# Recognizing a mixed charged and nonpolar surface on a bacterial glutaredoxin

This site on a bacterial glutaredoxin posed a problem of mixed chemistry. Lysines and an arginine formed a basic patch, aspartates and glutamates supplied negative charge elsewhere, and a tryptophan, a proline and a phenylalanine offered nonpolar surface. An antibody Fv had to meet all of these with one set of loops, compensating for the water it displaced from each charged group. All structures and outcomes described here were computed, and binding was never measured.

Target sequence: MTDDSQARIAQLVKENEVLLFMKGTPLFPQCGFSSKAISILDHLGVDYGTVDVLQDQGIRQGIKQFSDWPTIPQLYVKGEFVGGSDIMMEMYEAGELHTLFAKGAAA

Starting Fv: VH: EVQLVESGAEVKKPGSSVKVSCKASGYTDTDAYIHWVRQAPGQGLEWMGGIDLEDGQAYYAQKFQGRVTITADESTSTAYMELSSLRSEDTAVYYCARSEEDGFIRLEVWGQGTTVTVSS VL: QSALTQPASVSGSLGQSVTISCTGTSSDVGRFGGFSWYQQHPGKAPNLMIYETTRASGVSNRFSGSKSGNTASLTISGLQAEDEADYYCSSRNRSSKNVFGGGTKLTVL

This is the structural model for those sequences.
């Protein structure tokens, strides 16, 4: 167990208002679920950062521990874990994800 | 084309432990999870936990936290579930099942089940 | 206790349609992602039928899945005798990672 991955992840989610941990990049997603997550964010037109967990095994293992969530992708908004692609799609269809991003504008 | 083969039936005494194996064969992807699901006679399916085969991290249902240990040996494509401090209500069929990481609840491949009987 | 509520049993006549519901029972559970459906015949391992709204490979088009809010539905049309089985939904949430409903016994009359 390394504290380095947890500290690094904490800094990443603090530094980025919207951050997606994914397999691959927005241009070249490496799994269908990461691709779905990107499509949702792009459709909503929000600015977001990404971390390609395939390039950093410490982050890949660490992010699952950090959130206590076993799968990739993982979305963070203002440092709070929101969910993976399945939760993102559910929230998107319910209008809740749009509301979450709009709330950030008021703050 | 992926198949899961579980170890054979077990008869155990209360207070002992059981360790069930689940060997994957055929072409496999390293981004897979092996899940353990049990079913007591006449009862429903109960998810016990699972393990990410790539990083070895295990995740447990709260009910089983502290009594179940799930491990994997990547070199043999085998996952293990060990349940300790057995009681008669642990009598059940224990299934392993495989999912892709992102399809966590999509258990596409199931083992044949391992019957564990706990009796004095 | 299950966070996913299913009716204990449903029945339908040969050739008719039946729908089995699966509802999340808490605010946390009700915001989880998609649902999966499994069929289990006596003495057999469960078999994946539907994930989200997609049929698993080899599953008859008589089986369809849908979702509205935190309730998923499995519909079986053109009921056949072999459809008599137990049916389980599953989903995930932040606290449980994975959860099964209590199961529904389908009787074909």
């Amino acid at each position: 167990m390394t504290d380095d991955s947890q500290a690094r992840i904490a800094q990443l989610v603090k530094e980025n208002e919207v951050l997606l941990f994914m397999k691959g990049t927005p241009l070249f997603p490496q799994c269908g679920f990461s691709s779905k997550a990107i499509s949702i964010l792009d459709h909503l037109g929000v600015d977001y950062g990404t971390v390609d967990v395939l390039q950093d095994q410490g982050i890949r293992q660490g992010i699952k521990q950090f959130s206590d969530w076993p799968t990739i992708p993982q979305l963070y908004v203002k440092g709070e874990f929101v969910g993976g692609s399945d939760i993102m799609m559910e929230m998107y269809e319910a209008g809740e994800l749009h509301t979450l991003f709009a709330k950030g504008a008021a703050a | 084309e992926v198949q899961l083969v579980e170890s054979g039936a077990e008869v155990k005494k209360p207070g002992s432990s059981v360790k069930v194996s689940c060997k994957a064969s055929g072409y496999t992807d390293t981004d897979a999870y092996i899940h353990w699901v049990r079913q007591a006679p006449g009862q429903g399916l109960e998810w016990m936990g699972g393990i990410d085969l790539e990083d070895g991290q295990a995740y447990y249902a709260q009910k089983f936290q502290g009594r179940v240990t799930i491990t994997a040996d990547e070199s043999t494509s085998t996952a293990y579930m060990e349940l300790s401090s057995l009681r008669s209500e642990d009598t059940a069929v224990y299934y392993c099942a495989r999912s892709e990481e992102d399809g966590f609840i999509r258990l596409e491949v199931w083992g044949q089940g391992t019957t564990v009987t706990v009796s004095s | 206790q299950s966070a996913l509520t299913q009716p204990a049993s449903v029945s339908g006549s040969l050739g008719q349609s039946v729908t089995i519901s699966c509802t999340g029972t808490s605010s946390d559970v009700g915001r989880f992602g998609g649902f999966s459906w499994y069929q289990q015949h006596p003495g057999k391992a469960p078999n994946l039928m539907i994930y989200e709204t997609t049929r698993a490979s080899g599953v008859s088009n008589r089986f369809s899945g849908s979702k509205s809010g935190n309730t998923a539905s499995l519909t079986i049309s053109g009921l056949q005798a072999e459809d008599e089985a137990d049916y389980y939904c599953s989903s995930r949430n932040r606290s449980s990672k994975n959860v099964f409903g209590g199961g529904t016994k389908l009787t074909v009359l």

Numbering is sequential along each chain and follows no antibody convention. Antibody residues carry the label VH or VL, and unlabelled residues belong to the target.

In the starting model, acidic VH residues faced target K23, R60 and K64, while basic VL residues faced D68, D86, E90 and E96. Both chains touched the target loop containing W69, P70 and T71. This design served as the first lead, and each candidate was made from the current lead and compared with it.

## 1. VH E101D

The mutation VH E101D gave a predicted loss. From CDR-H3, the glutamate had formed salt bridges with K23, R60 and K64, rested against T71 and I72, and hydrogen-bonded to the I72 backbone. The candidate could not be placed reliably on the target. Aspartate keeps the charge but is a methylene shorter, suggesting that reach mattered.

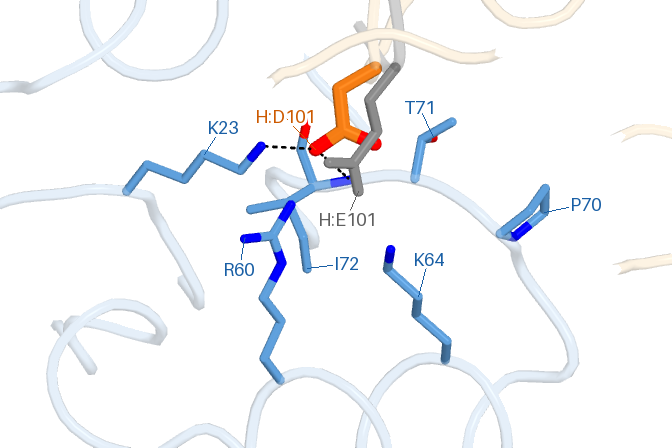
VH E101D near target K23, R60, K64 and I72, with the old side chain gray, the new one orange and target residues blue. In every panel, a dashed line is a polar contact in that particular model; the description keeps to bonds found in a majority of the models.

## 2. VL R94K

VL R94K, in CDR-L3, was disfavored by the calculation. The arginine had lain against W69, and no dependable arrangement emerged with lysine. A flat guanidinium group can stack on an indole ring, an interaction that lysine's compact ammonium group may have reproduced poorly.

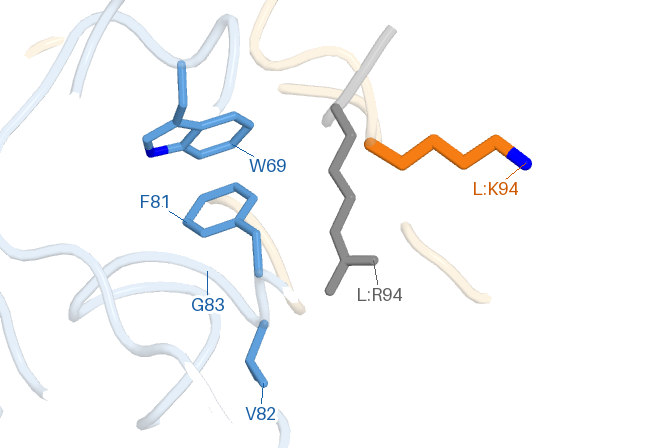
VL R94K, overlaid on the lead's pose, with target W69, F81, V82 and G83.

## 3. VL R31F

With VL R31F, the candidate came out behind in the prediction. This CDR-L1 arginine had paired with E96 on a target helix. Phenylalanine cannot form that salt bridge, a plausible cause of the loss, although the model left the ring's own contacts uncertain.

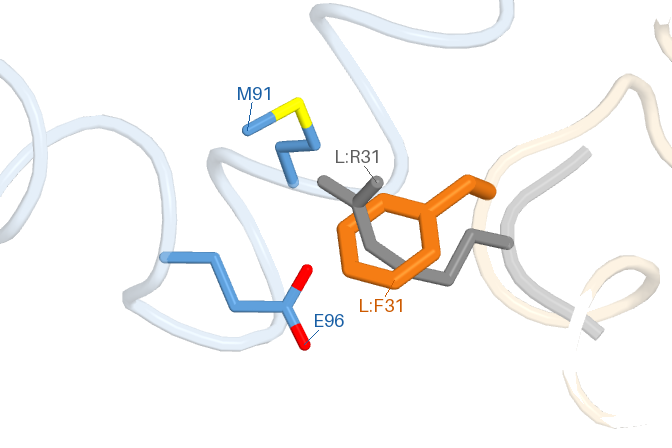
VL R31F beside target M91 and E96.

## 4. VH D52E, Y59R, E101K and G103S

Combining VH D52E, Y59R, E101K and G103S produced a large predicted loss. In the lead, VH D52 had paired with K64, VH Y59 had covered P70, VH E101 had engaged the basic patch, and VH G103 had grazed target F33. No trustworthy geometry resulted. Lysine facing the basic patch would probably be repelled, but its effect could not be separated from those of the other mutations.

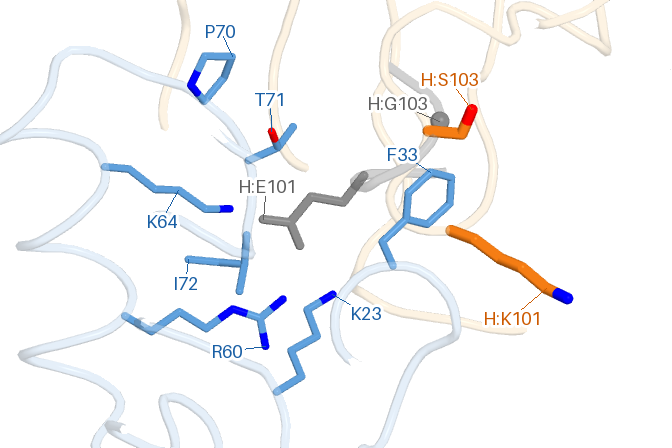
VH E101K and G103S, superimposed on the lead's pose, near target K23, F33, R60 and K64.

## 5. VL R92N

VL R92N was predicted to be harmful. The CDR-L3 arginine had leaned on W69, hydrogen-bonded to T71 and formed a salt bridge with D86. The new complex was poorly defined, but a short, neutral asparagine seemed unlikely to span those partners.

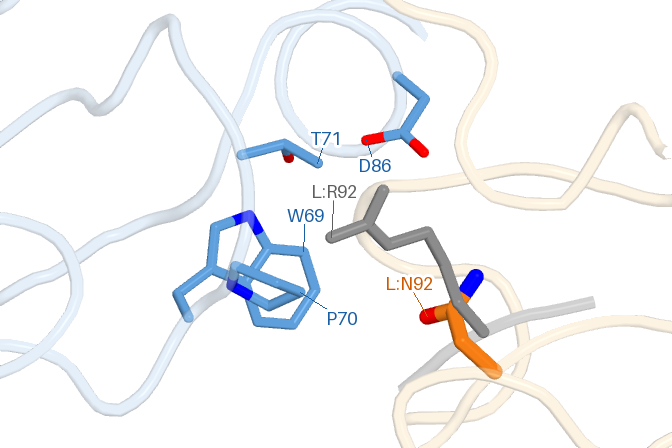
VL R92N, laid onto the lead's pose, with target W69, P70, T71 and D86.

## 6. VH D31Y, D55N and Y59I with VL R31W

The candidate carrying VH D31Y, D55N and Y59I with VL R31W came out behind in the prediction. It removed the charges that had paired VH D31 with K23 and R60, VH D55 with K64, and VL R31 with E96, as well as the VH Y59 ring over P70. Poorer charge complementarity was a reasonable inference, though the placement was uncertain and no single mutation could be blamed.

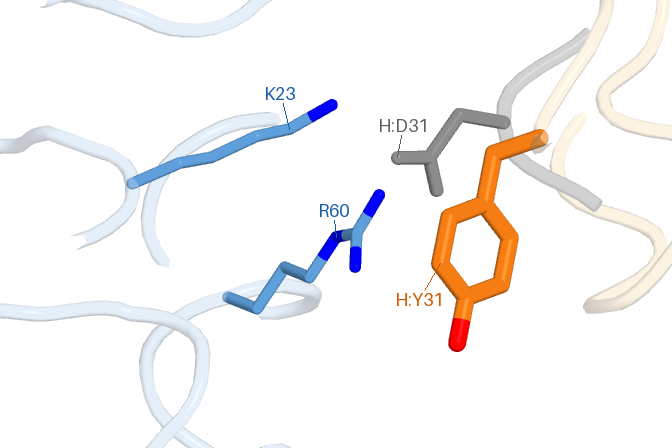
VH D31Y, overlaid on the lead's pose, beside target K23 and R60.

## 7. VL R92K

The calculation disfavored VL R92K. Lysine retained a positive charge for D86, yet the model settled on no clear binding mode. Together with the asparagine result, this suggested that arginine's length and broad hydrogen-bonding head were needed to engage W69, T71 and D86 at once.

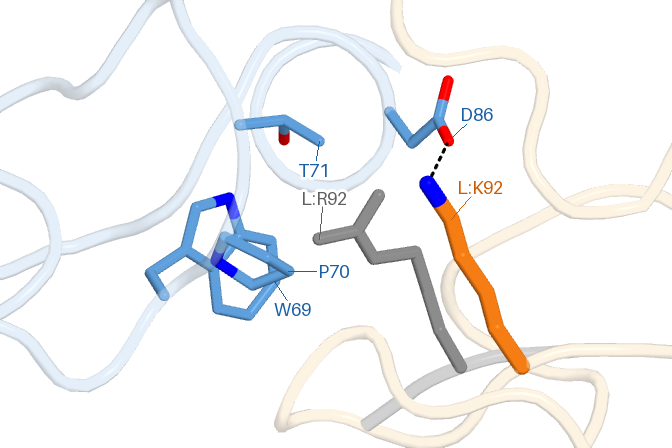
VL R92K among target W69, P70, T71 and D86.

## 8. VL R31L

A predicted loss followed from VL R31L. Leucine removed the partner of E96, and its own contacts could not be established. Aliphatic and aromatic replacements had now both fallen short, implying that nonpolar bulk did not make up for this ion pair.

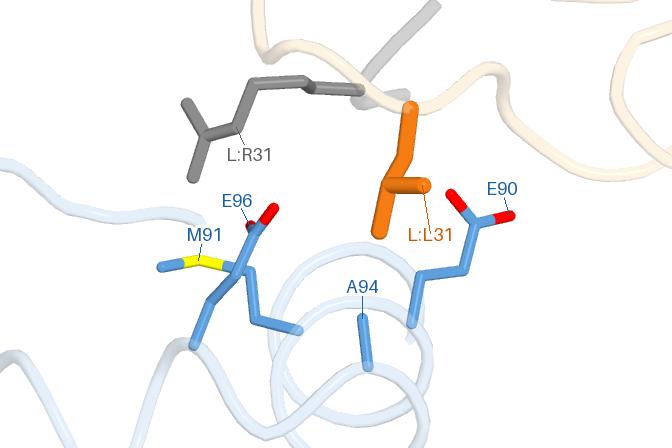
VL R31L near target E90, M91, A94 and E96.

## 9. VH E101T

VH E101T was predicted to be harmful. Threonine lacks the charge and length with which glutamate had reached K23, R60 and K64, and the candidate's orientation remained unresolved. As with aspartate, the result was consistent with a preference for a carboxylate held well out from the backbone.

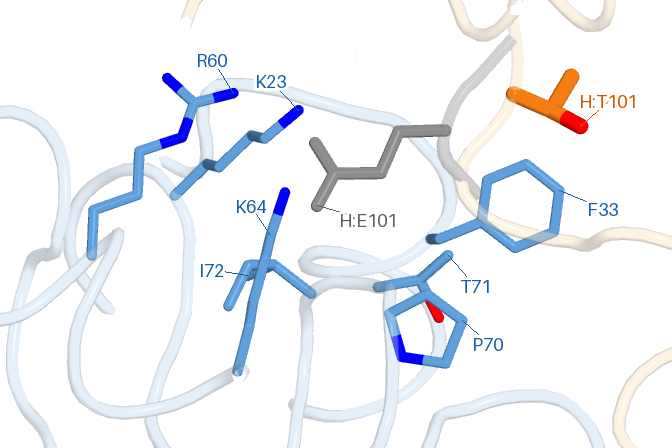
VH E101T, superimposed on the lead's pose, near target K23, R60, K64 and I72.

## 10. VH D55F

VH D55F gave a large predicted gain and became the current lead. The CDR-H2 aspartate had touched Q61 and paired with K64. Phenylalanine kept the Q61 contact and gave up the charge. Elsewhere, VH Y59 gained packing against D68 and W69, and VH D102 paired with K23, while salt bridges disappeared between VH D31 and K23, VH D52 and K64, and VH E54 and R60.

A ring can cover the hydrocarbon portions of polar side chains on a helix, and K64 still had VH E101 as a partner. The mutation may therefore have exchanged a dispensable charge for better seating of the loop.

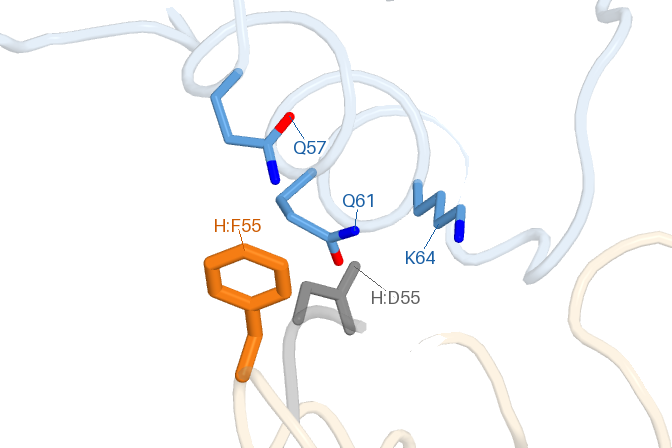
VH D55F beside target Q57, Q61 and K64.

## 11. VH Y33F and G103A with VL V29P and G34A

The set of VH Y33F, VH G103A, VL V29P and VL G34A was favored by the calculation and joined VH D55F in the current lead. Without its hydroxyl, VH F33 lost the hydrogen bonds to K64 and the P70 backbone but stayed against P70. VH A103 now touched target F33, and the VL A34 backbone hydrogen-bonded to D86, which the glycine had only brushed. VL position 29 made no lasting contact before or after.

The salt bridges from VH D52 to K64 and VH E54 to R60 returned, VH F55 reached R60, and VL R94 left F81. Alanine and proline restrict backbone motion and may have steadied the loops, but no mutation could be credited individually.

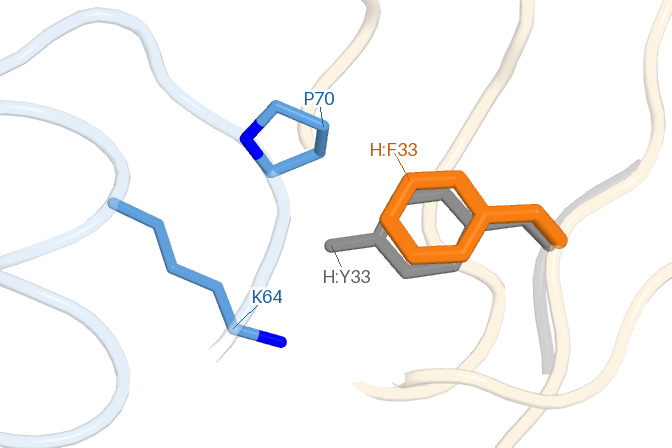
VH Y33F with target K64 and P70.

## 12. VH E101D with VL F32Y, G33A and K97R

VH E101D, combined with VL F32Y, G33A and K97R, came out far behind in the prediction. VH D101 kept the salt bridges to the basic patch, VL Y32 only skimmed E90, and VL A33 made firmer contact with D86 and I87. VL R97 held its polar links to D68 but lost the packing on D68 and P70.

Also lost were the VL A34 hydrogen bond to D86 and the packing of VL R31 on E96 and VL R94 on V82. Added bulk may have displaced the VL loops, though the individual effects were unresolved.

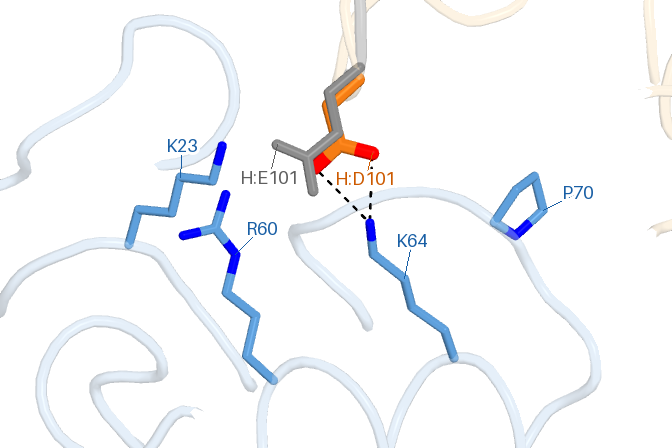
VH E101D among target K23, R60, K64 and P70.

## 13. VL S95N

VL S95N was predicted to be harmless but offered no gain, so it was not carried forward. Neither side chain at this CDR-L3 position made steady contact with the target. VL R94 lost its contact with V82 at no evident cost, suggesting that this contact contributed little.

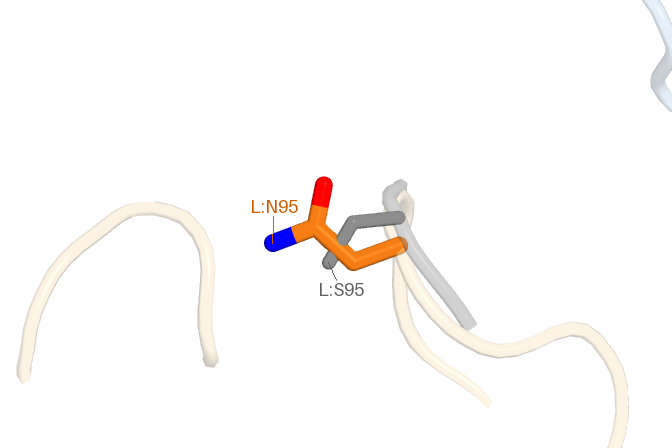
VL S95N, with no target residue close enough to be drawn.

## 14. VL K97R

On its own, VL K97R brought a predicted loss. Arginine preserved the salt bridge, backbone hydrogen bond and packing with D68, but no longer touched P70. Lysine's slimmer end may have fitted better beside the proline. The loss was smaller than in candidate 12, implying that the other mutations there had added to the damage.

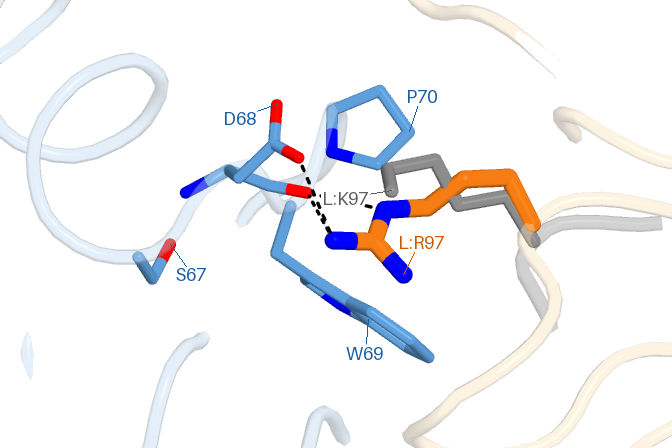
VL K97R beside target S67, D68, W69 and P70.

## 15. VH Y59K

VH Y59K was strongly disfavored by the calculation. The CDR-H2 tyrosine had spread across D68, W69 and P70, whereas the lysine candidate could not be positioned with confidence. Although D68 offered an opposite charge, a flexible chain apparently could not replace the broad face of the ring.

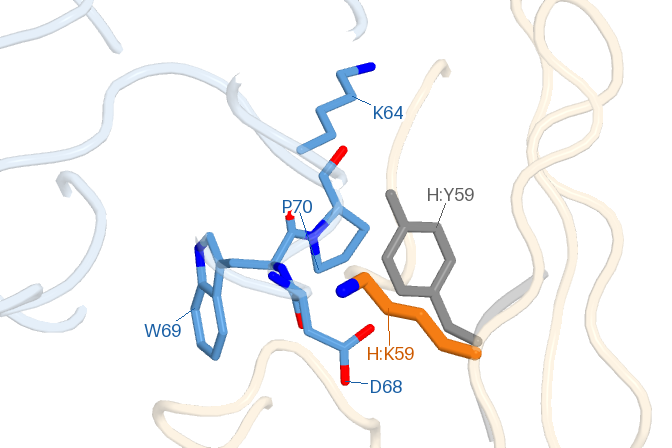
VH Y59K, laid onto the lead's pose, with target K64, D68, W69 and P70.

## 16. VH A103Y and F104L with VL R92K and K97N

Together, VH A103Y, VH F104L, VL R92K and VL K97N gave a large predicted loss. VH Y103 still touched target F33, and VH L104 still met P70 and T71. VL K92 kept W69 but lost T71 and D86, while VL N97 kept P70 but lost D68. The missing polar contacts offered a likely explanation, in line with candidate 7, though the VH mutations could also have contributed.

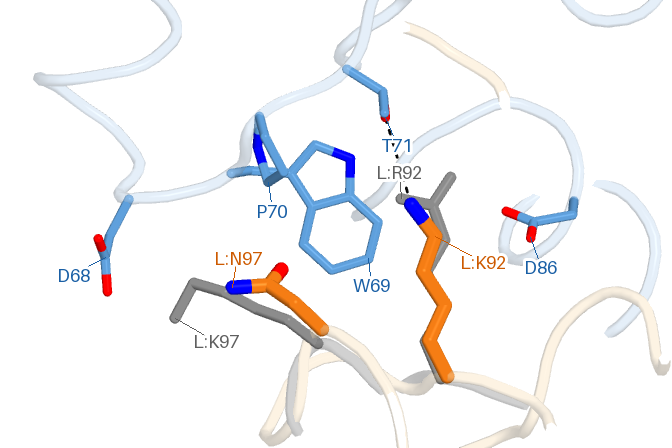
VL R92K and K97N near target D68, W69, P70, T71 and D86.

## 17. VH F104E

VH F104E was predicted to be very harmful. The CDR-H3 phenylalanine had covered P70 and T71, and glutamate retained only P70. VL K97 gained contact with W69, but VH D31, E54 and F55 all lost their hold on R60. Burying a carboxylate against proline is costly and may have shifted the wider interface.

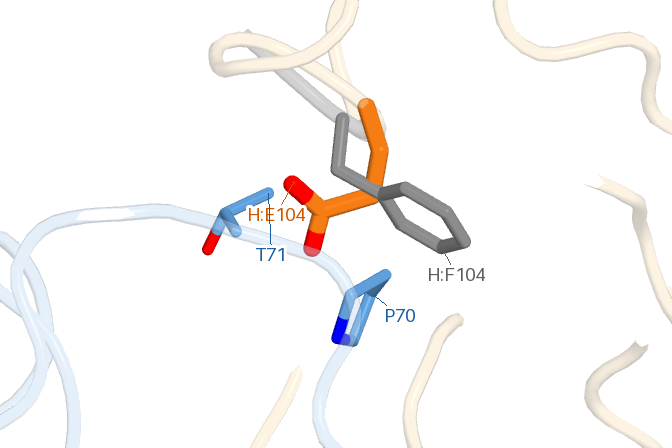
VH F104E beside target P70 and T71.

## 18. VH D102L

The VH D102L candidate fell far behind in the prediction. In CDR-H3, the aspartate had paired with K23, hydrogen-bonded to the I72 backbone and touched target F33 and I72. Leucine kept only target F33, while VH A103 lost that residue and VL R31 lost its packing on E96. The carboxylate had probably anchored the loop through polar interactions that leucine could not supply.

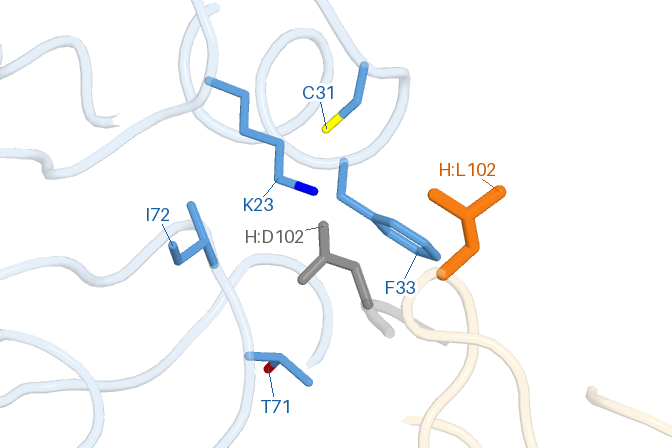
VH D102L among target K23, C31, F33, T71 and I72.

## What the site asked of a binder

Candidate 11 was the best design overall, carrying VH Y33F, D55F and G103A with VL V29P and G34A. It came out far ahead of the start in the prediction, and its interface was modelled with confidence.

Final Fv: VH: EVQLVESGAEVKKPGSSVKVSCKASGYTDTDAFIHWVRQAPGQGLEWMGGIDLEFGQAYYAQKFQGRVTITADESTSTAYMELSSLRSEDTAVYYCARSEEDAFIRLEVWGQGTTVTVSS VL: QSALTQPASVSGSLGQSVTISCTGTSSDPGRFGAFSWYQQHPGKAPNLMIYETTRASGVSNRFSGSKSGNTASLTISGLQAEDEADYYCSSRNRSSKNVFGGGTKLTVL

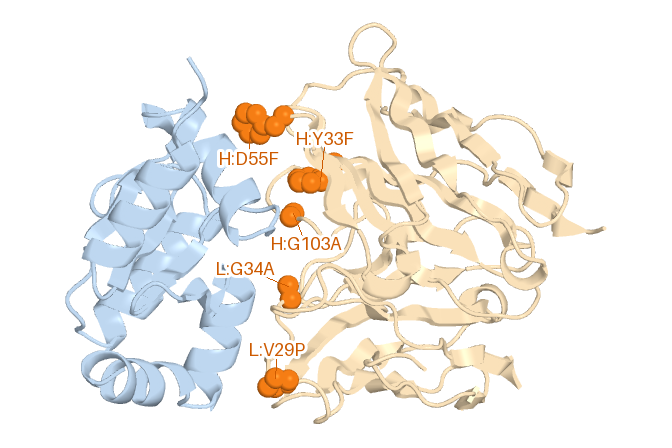
The final complex, with the target pale blue, the binder pale orange and side chains that differ from the start as orange spheres.

The predictions favored carboxylates facing K23, R60 and K64, especially glutamate at VH 101 and aspartate at VH 102, supported in the model by VH D31, D52 and E54. Across from the target's acidic residues, they favored arginine at VL 92 for D86, arginine at VL 31 for E96, and lysine at VL 97 for D68. Arginine was also preferred to lysine at VL 94.

For packing, the calculation favored aromatic rings at VH 59 and VH 104 over the target loop from D68 to T71, and phenylalanine at VH 55 against R60 and Q61. Phenylalanine at VH 33, alanines at VH 103 and VL 34, and proline at VL 29 were favored only as a group.

The changes to avoid, on these predictions, were charged replacements for the rings over P70 and neutral replacements at VH 101, VH 102, VL 31 and VL 92. Even swaps that preserved charge were disfavored wherever they were tested alone, suggesting that reach and shape had to match as well.